Researcher: What is the target, and where is its site?

Modeller: It is a bacterial corrinoid adenosyltransferase. The site combines helices and loops, with hydrophobic side chains beside charged ones.

Researcher: The target sequence is: MRITRVYTKQGDDGKTQLVDGSRVYKDNSRVCAYGDVDELNSFIGYLRSLINNDEINEKLKIIQNDLFIIGADLATPMSFEKALRLSDEKIKQIENWIDEYNNKLEPLRDFILPYGSKEISLCHICRTICRRTERNVVKLMKEEEINKNVLIYLNRLSDFFFVLARYISKINNIKEEFVSWK

The starting minibinder, 66 residues long, is: MSLEERLEIIAILADIGYRDQSKFLLLSEADRNGVPPRLIKFIAEALDEDPEEAAAIVRRYVERHQ

The predicted pose of the binder on its target:
């Protein structure tokens, strides 16, 4: 009886396969971009495990589904006619959620430390991962045509995590800590 | 801290990775100083590409309307 291995040796040479069948190094801009999306989505899952507010969790679940669409979009060259593409309606949805929360907040008066609770800190981690993901999408965009909605969505999503962190501070009565310039 | 000093810090930190905080803070500074909503949108767009210009728009508006 032969034991079937749960691993393969494909990828041991530092390469992976794209949707079009070509093999590229694992640090290829396209691979890095959707790899960062996967990391971001995983950290959002962690954030959801800490949040007990159903309204916030439902938004985060929708974002996780959008990130699957974004991953597939980024993995599929624009030359492919039948591909899953992120629609601009998803951008409008994020913008509406930013406004929803921001309208309940006092205007920001100075820079704040990314701290307050496990949920708040993890929002800021998601924010910074989102910004790194955006940078890798820009690198890809300089090399190949992409769906611009992906870049716009990621730009808004980092704003969403910032506003969400402030909103969680408000509803949990956690005082924000300002940067000391002296 | 003066408005000028705050605007300078906002622009610097937007360039080095604090764009999201810088954006919300610059827009709050602009609103507090009476910058009209149409110009606020333009400032937000400028911040993504040229933080120094975004801060300068606020500075010039405040100077003109002192």
């Amino acid at each position: 009886m032969r034991i079937t291995r749960v691993y393969t040796k494909q990828g041991d040479d530092g390469k992976t396969q794209l949707v079009d069948g070509s093999r590229v190094y694992k640090d290829n801009s396209r691979v890095c971009a959707y790899g960062d999306v996967d990391e971001l989505n995983s950290f959002i899952g962690y954030l959801r495990s800490l949040i007990n507010n159903d309204e916030i969790n439902e938004k985060l679940k929708i974002i996780q589904n959008d990130l699957f669409i974004i991953g597939a979009d980024l993995a599929t060259p624009m030359s492919f006619e039948k591909a899953l593409r992120l629609s601009d309606e998803k951008i409008k949805q994020i913008e509406n959620w930013i406004d929803e929360y921001n309208n309940k907040l006092e205007p920001l008066r100075d820079f704040i430390l990314p701290y307050g609770s496990k949920e708040i800190s993890l929002c800021h981690i998601c924010r910074t991962i989102c910004r790194r993901t955006e940078r890798n999408v820009v690198k890809l965009m300089k090399e190949e045509e992409i769906n611009k909605n992906v870049l716009i969505y990621l730009n808004r999503l980092s704003d969403f995590f910032f506003v969400l962190a402030r909103y969680i501070s408000k509803i949990n009565n956690i005082k924000e800590e300002f940067v000391s310039w002296k | 801290m003066s408005l000028e000093e705050r605007l300078e810090i906002i622009a610097i930190l937007a360039d080095i990775g604090y764009r999201d905080q810088s954006k919300f803070l610059l827009l709050s500074e602009a609103d507090r100083n009476g910058v009209p909503p149409r110009l606020i949108k333009f400032i937000a767009e400028a911040l993504d590409e040229d933080p120094e210009e975004a801060a300068a728009i606020v500075r010039r508006y405040v100077e003109r309307h002192q």

Modeller: Every mutation is in the binder, and residues numbered above 66 are the target's. All structures and effects on binding here are computed predictions, not measurements. Each mutant is built on and compared with the incumbent, the best design so far.

Researcher: F24Y/L25E changes helix 2. The start has no reliable placement on the target, so neither residue has assignable contacts. How does this mutant bind by comparison?

Modeller: It is predicted to bind more weakly and is dropped. It too lacks a reliable placement, so contacts cannot explain why.

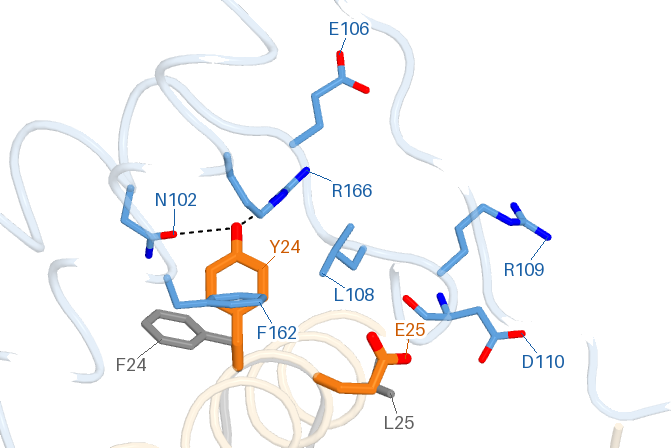
F24Y/L25E is shown near target N102, L108, D110 and F162, with old side chains gray, new ones orange and target residues blue. Only one of the repeated predictions is pictured each time, with dashes for its possible hydrogen bonds; the text goes by what most predictions agree on, which may be fewer bonds.

Researcher: Does D31R/I57E, in helices 2 and 4 and again without known contacts, weaken or strengthen binding?

Modeller: Neither; predicted binding is about steady. The placement remains uncertain, and the start stays the incumbent.

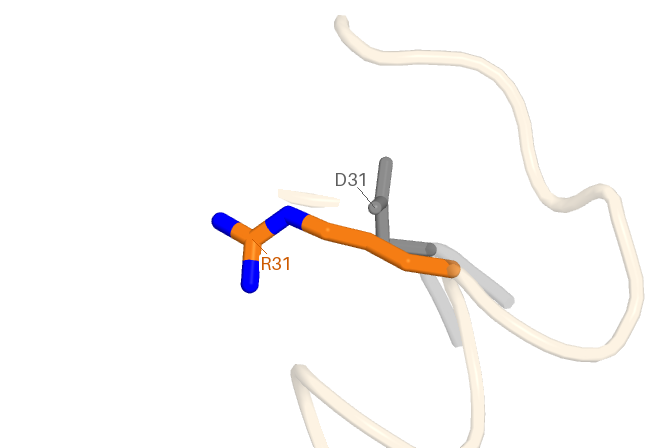
D31R is shown with no target residue close enough to draw.

Researcher: L13M/D20S/E45R alters helices 1, 2 and 3 of that unplaced design. True or false: it costs some binding.

Modeller: False; it gains predicted binding and becomes the incumbent. The binder now has a defined position. Its M13 rests against target F111 and W181, while S20 hydrogen-bonds to D159 and touches F162. R45 has no consistent partner. Removing a negative charge beside D159 plausibly helps, though no mutation is isolated.

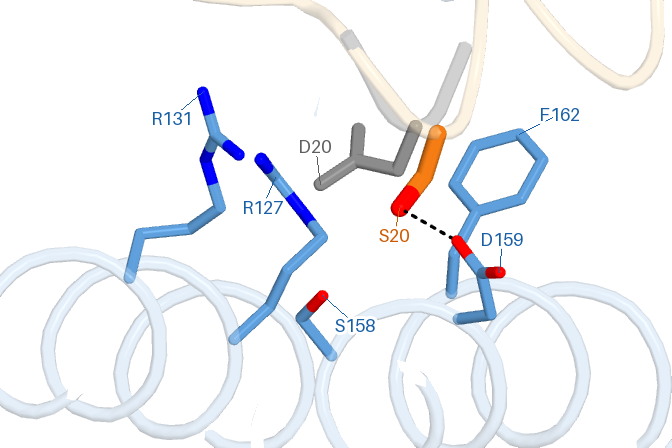
D20S is shown with target R127, S158, D159 and F162.

Researcher: In helix 1, I10 touches target F111, and M13 touches F111 and W181. Where does I10M/M13G land relative to the incumbent?

Modeller: Below it in the predictions, with no dependable placement. Glycine probably leaves those aromatic rings uncovered and loosens the helix, although I10M may contribute.

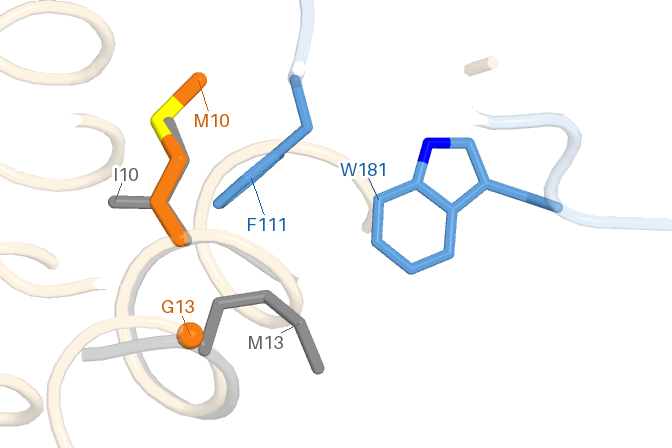
I10M/M13G is shown beside target F111 and W181.

Researcher: Binder S20 bonds to D159, and D48 in helix 3 grazes target N155. Is S20Y/D48N a poorer binder?

Modeller: Yes, far poorer as modelled, and its position becomes uncertain. Tyrosine may be too large for the space serine occupies by D159 and F162, but D48N clouds that inference.

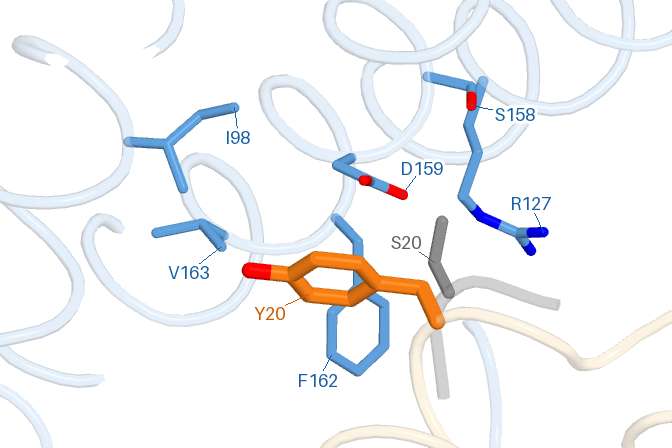
S20Y is shown among target S158, D159, F162 and V163.

Researcher: Binder I10 lies against F111, and F24 nestles among target N102, D159, F162 and V163. Is I10Y/F24Y likely to gain or lose affinity?

Modeller: It is predicted to lose affinity, and no clear binding arrangement emerges. The partly hydrophobic pocket around F24 may not accept a hydroxyl, or Y10 may crowd F111.

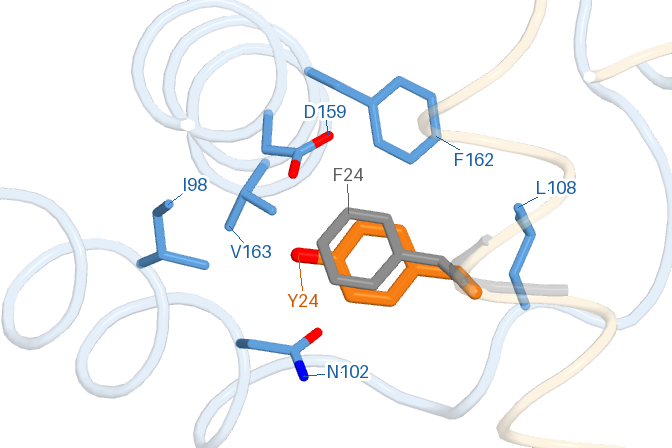
F24Y is shown with target I98, N102, F162 and V163.

Researcher: G17, in a binder loop, brushes target R131, while L25 lies along the target loop from L108 to F111. Describe how G17A/L25I binds compared with the incumbent.

Modeller: It is predicted to bind about equally and is not kept. A17 brushes R127 and R131, and I25 keeps leucine's partners. Nearby contacts shift, with binder Y18 gaining F111 and I9 losing it. These conservative changes seem to preserve the fit.

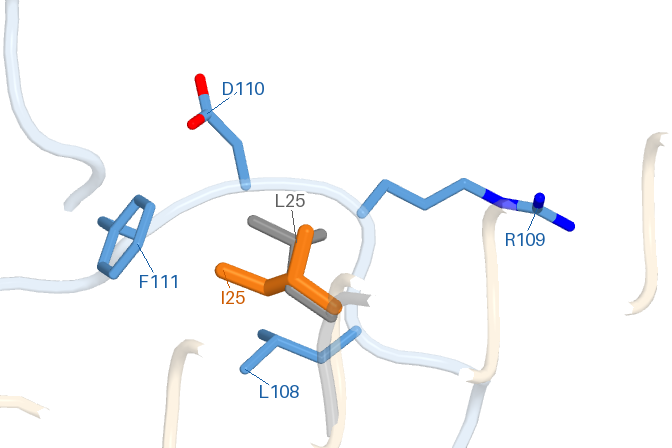
L25I is shown along target L108, R109, D110 and F111.

Researcher: Binder I9 touches F111 and W181, K23 forms a salt bridge with D159, and F24 occupies its pocket. Does I9V/K23I/F24Y weaken or strengthen binding?

Modeller: It greatly weakens predicted binding, leaving no trustworthy placement. Isoleucine cannot pair with D159, and valine has less reach. Every mutant carrying F24Y has lost ground, though always with other mutations present.

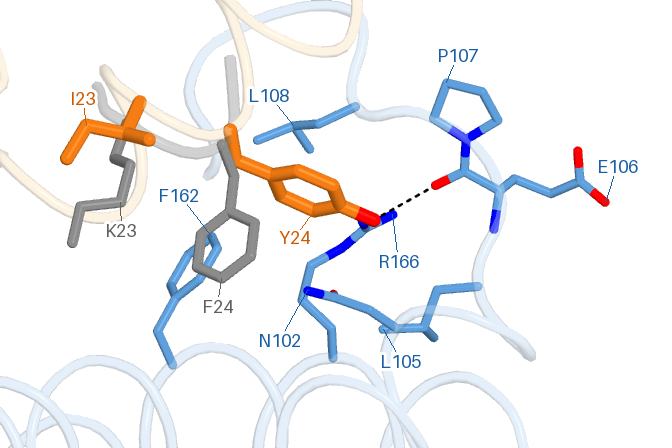
K23I/F24Y is shown near target N102, P107, L108 and F162.

Researcher: Binder R19 forms a salt bridge with target E134, hydrogen-bonds to S158 and lies against R131 despite their like charges. K23 pairs with D159. True or false: R19I/K23P costs binding.

Modeller: True, much of the predicted binding is lost, along with a defined position. Neither replacement can form a salt bridge, and proline within helix 2 probably distorts it.

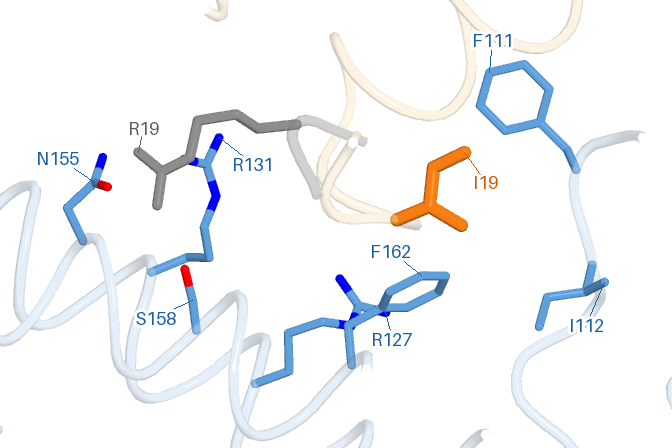
R19I is overlaid on the incumbent's pose, near target R127, R131, N155 and S158.

Researcher: Binder I9 contacts F111 and W181. Q21 touches target F111, I112 and F162 and hydrogen-bonds to the I112 backbone. Where does I9R/Q21P land?

Modeller: Far above the incumbent in the predictions, so it takes over. R9 lies against W181, and P21 against F111 and F162. Binder F24 now reaches I98, S28 meets P107, and the G17 backbone bonds to R131, while M1 leaves W181. Proline near the start of helix 2 may steady it while offering the aromatic rings a compact surface, but either mutation could drive the gain.

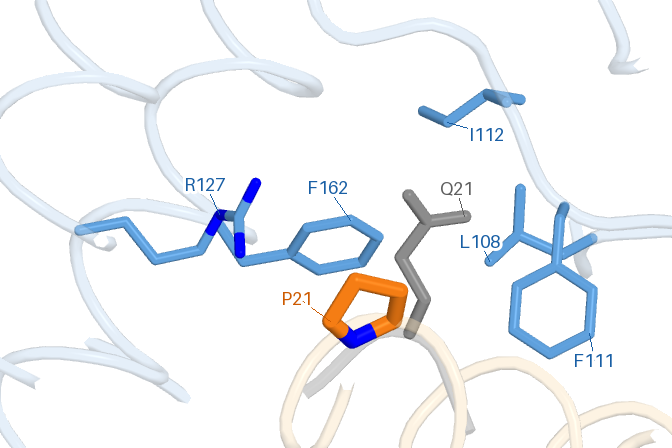
Q21P is shown with target F111, I112, R127 and F162.

Researcher: With G17 bonded to target R131 and P21 against F111 and F162, is G17W/P21Y a poorer binder?

Modeller: Yes, it is predicted to be far poorer, with no reliable placement. Two bulky rings probably cannot fit where compact residues approach the target so closely.

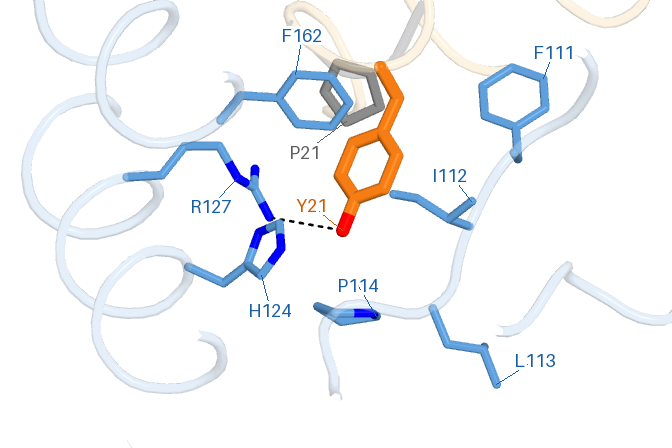
P21Y is shown among target F111, I112, H124, R127 and F162.

Researcher: In helix 2, S22 touches target F111 and D31 skims P107. Assess whether S22A/D31R gains or loses affinity.

Modeller: It is expected to gain affinity and becomes the incumbent. A22 keeps F111, and R31 just reaches N102. Binder S20 adds a bond to the D159 backbone and P21 meets R127, although G17 loses its bond. Alanine may better suit both the helix and the aromatic neighbour. D31R appeared earlier in a neutral mutant, but that unplaced design cannot settle the credit.

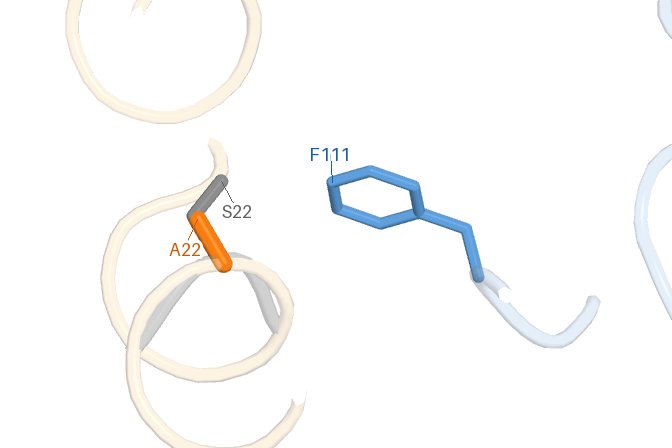
S22A is shown beside target F111.

Researcher: Binder R9 rests on W181, and M13 on F111 and W181. How does R9L/M13F bind by comparison?

Modeller: More weakly, as modelled. Both replacements keep the same partners and binder M1 regains W181, so the contacts do not explain the loss.

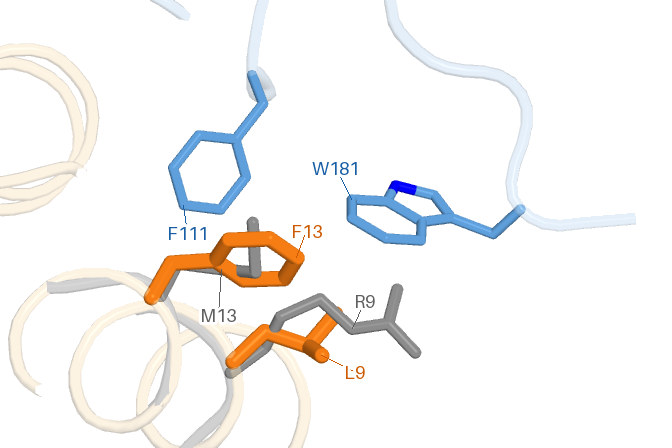
R9L/M13F is shown with target F111 and W181.

Researcher: M13 covers those same rings, K23 pairs with target D159, and binder R32 hydrogen-bonds to the L108 backbone. Does M13K/K23Q/R32E weaken or strengthen binding?

Modeller: It sharply weakens predicted binding, and the placement becomes uncertain. Each change could hurt: lysine brings charge to a hydrophobic contact, glutamine forfeits the salt bridge, and glutamate cannot donate arginine's hydrogen bond.

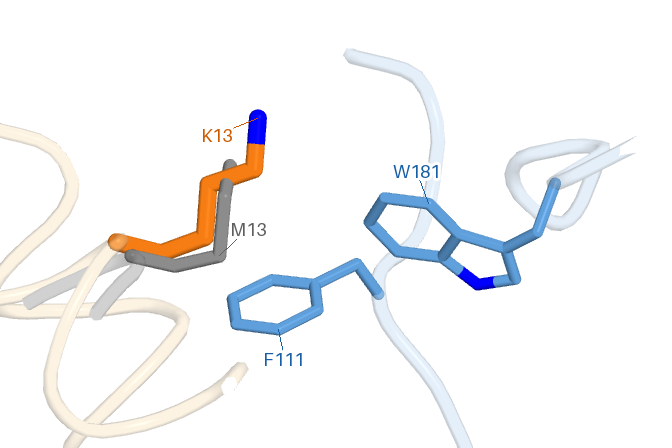
M13K is shown near target F111 and W181.

Researcher: Binder R19 engages R131, E134 and S158, and now also bonds to the N155 backbone. D48 bonds to N155 but sits near the like-charged D159. True or false: R19W/D48Q costs binding.

Modeller: True, and the predicted loss is large. Q48 keeps its N155 bond, but W19 only touches R131, and S20 loses its bond to the D159 backbone. Dismantling arginine's polar network is the likelier cause.

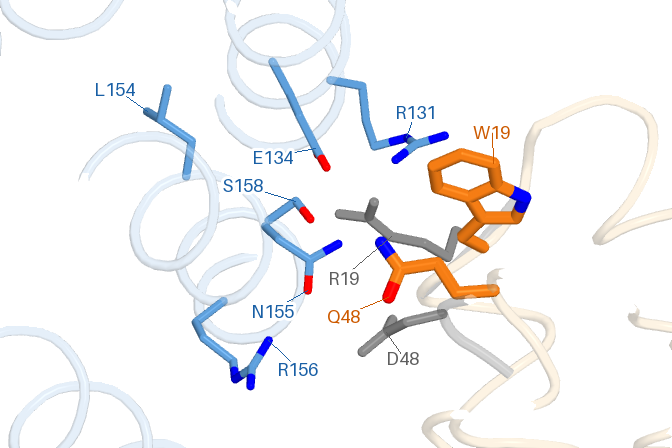
R19W/D48Q is shown with target R131, E134, N155 and S158.

Researcher: Binder R9 touches W181, P21 meets F111, R127 and F162, and L25 lines the target loop from L108 to F111. Where does R9K/P21V/L25D land?

Modeller: Far below the incumbent in predicted binding. K9 keeps W181, V21 loses R127, and S20 again loses its backbone bond. D25 retains only L108 and D110, and probably repels the latter. New hydrogen bonds from binder R6 and G17 apparently cannot compensate, though the blame may be shared.

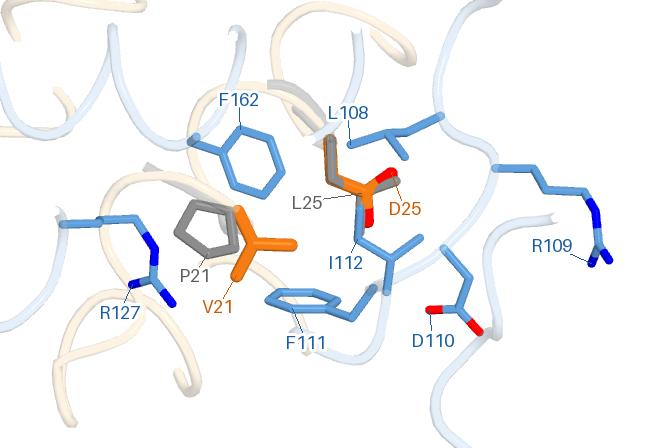
P21V/L25D is shown with target L108, D110, F111, R127 and F162.

Researcher: R9 touches W181, and binder F24 contacts I98, N102, D159, F162 and V163. Is R9K/F24L a poorer binder?

Modeller: Yes, far poorer by prediction. K9 touches F111 and W181, but L24 reaches only L108 and F162. Binder I10 also loses F111, and R19 loses N155. Leucine probably underfills the pocket, although R9K is never seen alone.

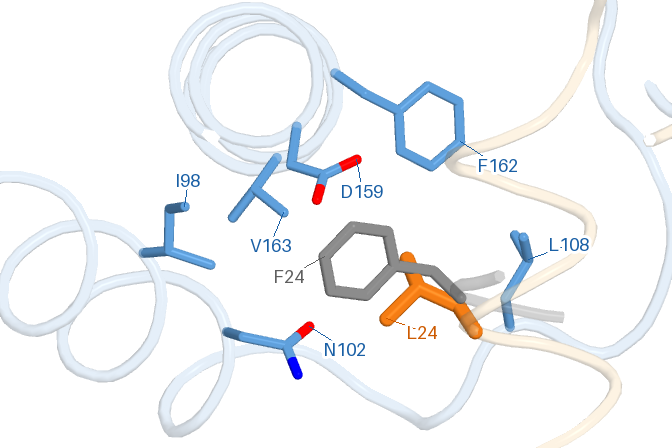
F24L is shown among target I98, N102, L108, F162 and V163.

Researcher: Which design is best overall?

Modeller: The one carrying I9R/L13M/D20S/Q21P/S22A/D31R/E45R. It is predicted to bind far better than the start, with a confidently modelled interface. Its sequence is: MSLEERLERIAIMADIGYRSPAKFLLLSEARRNGVPPRLIKFIARALDEDPEEAAAIVRRYVERHQ

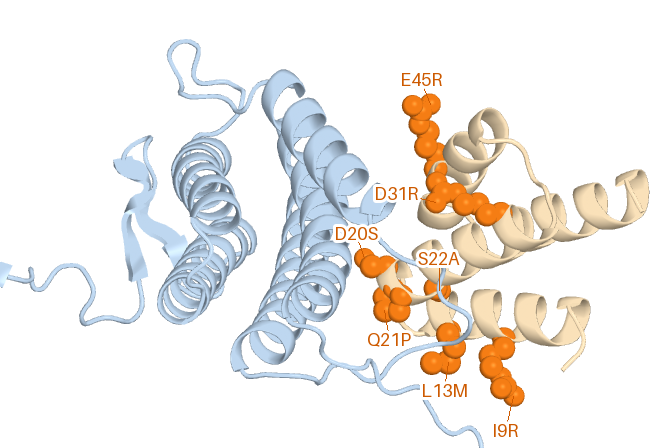
The whole final complex is shown with the target pale blue, the binder pale orange and side chains that differ from the start as orange spheres.

Researcher: What does this target want from a binder?

Modeller: The predictions favor an interface carried by helix 2, though individual roles are inferred from combined mutations. They favor arginine at binder position 19 for target E134, N155 and S158, then a small hydrogen-bonding serine at 20 and lysine at 23 for D159. Compact proline and alanine at 21 and 22 suit F111, phenylalanine at 24 fills the pocket by I98 and F162, and leucine or isoleucine at 25 lines the target loop. Binder S28 and R32 bond to the L108 backbone and D48 to N155, while R9, I10 and M13 in helix 1 together cover F111 and W181.

The predictions disfavor mutants with bulky rings at 17 or 19 to 21, tyrosine or leucine at 24, acidic residues at 25, or replacements for M13 or K23.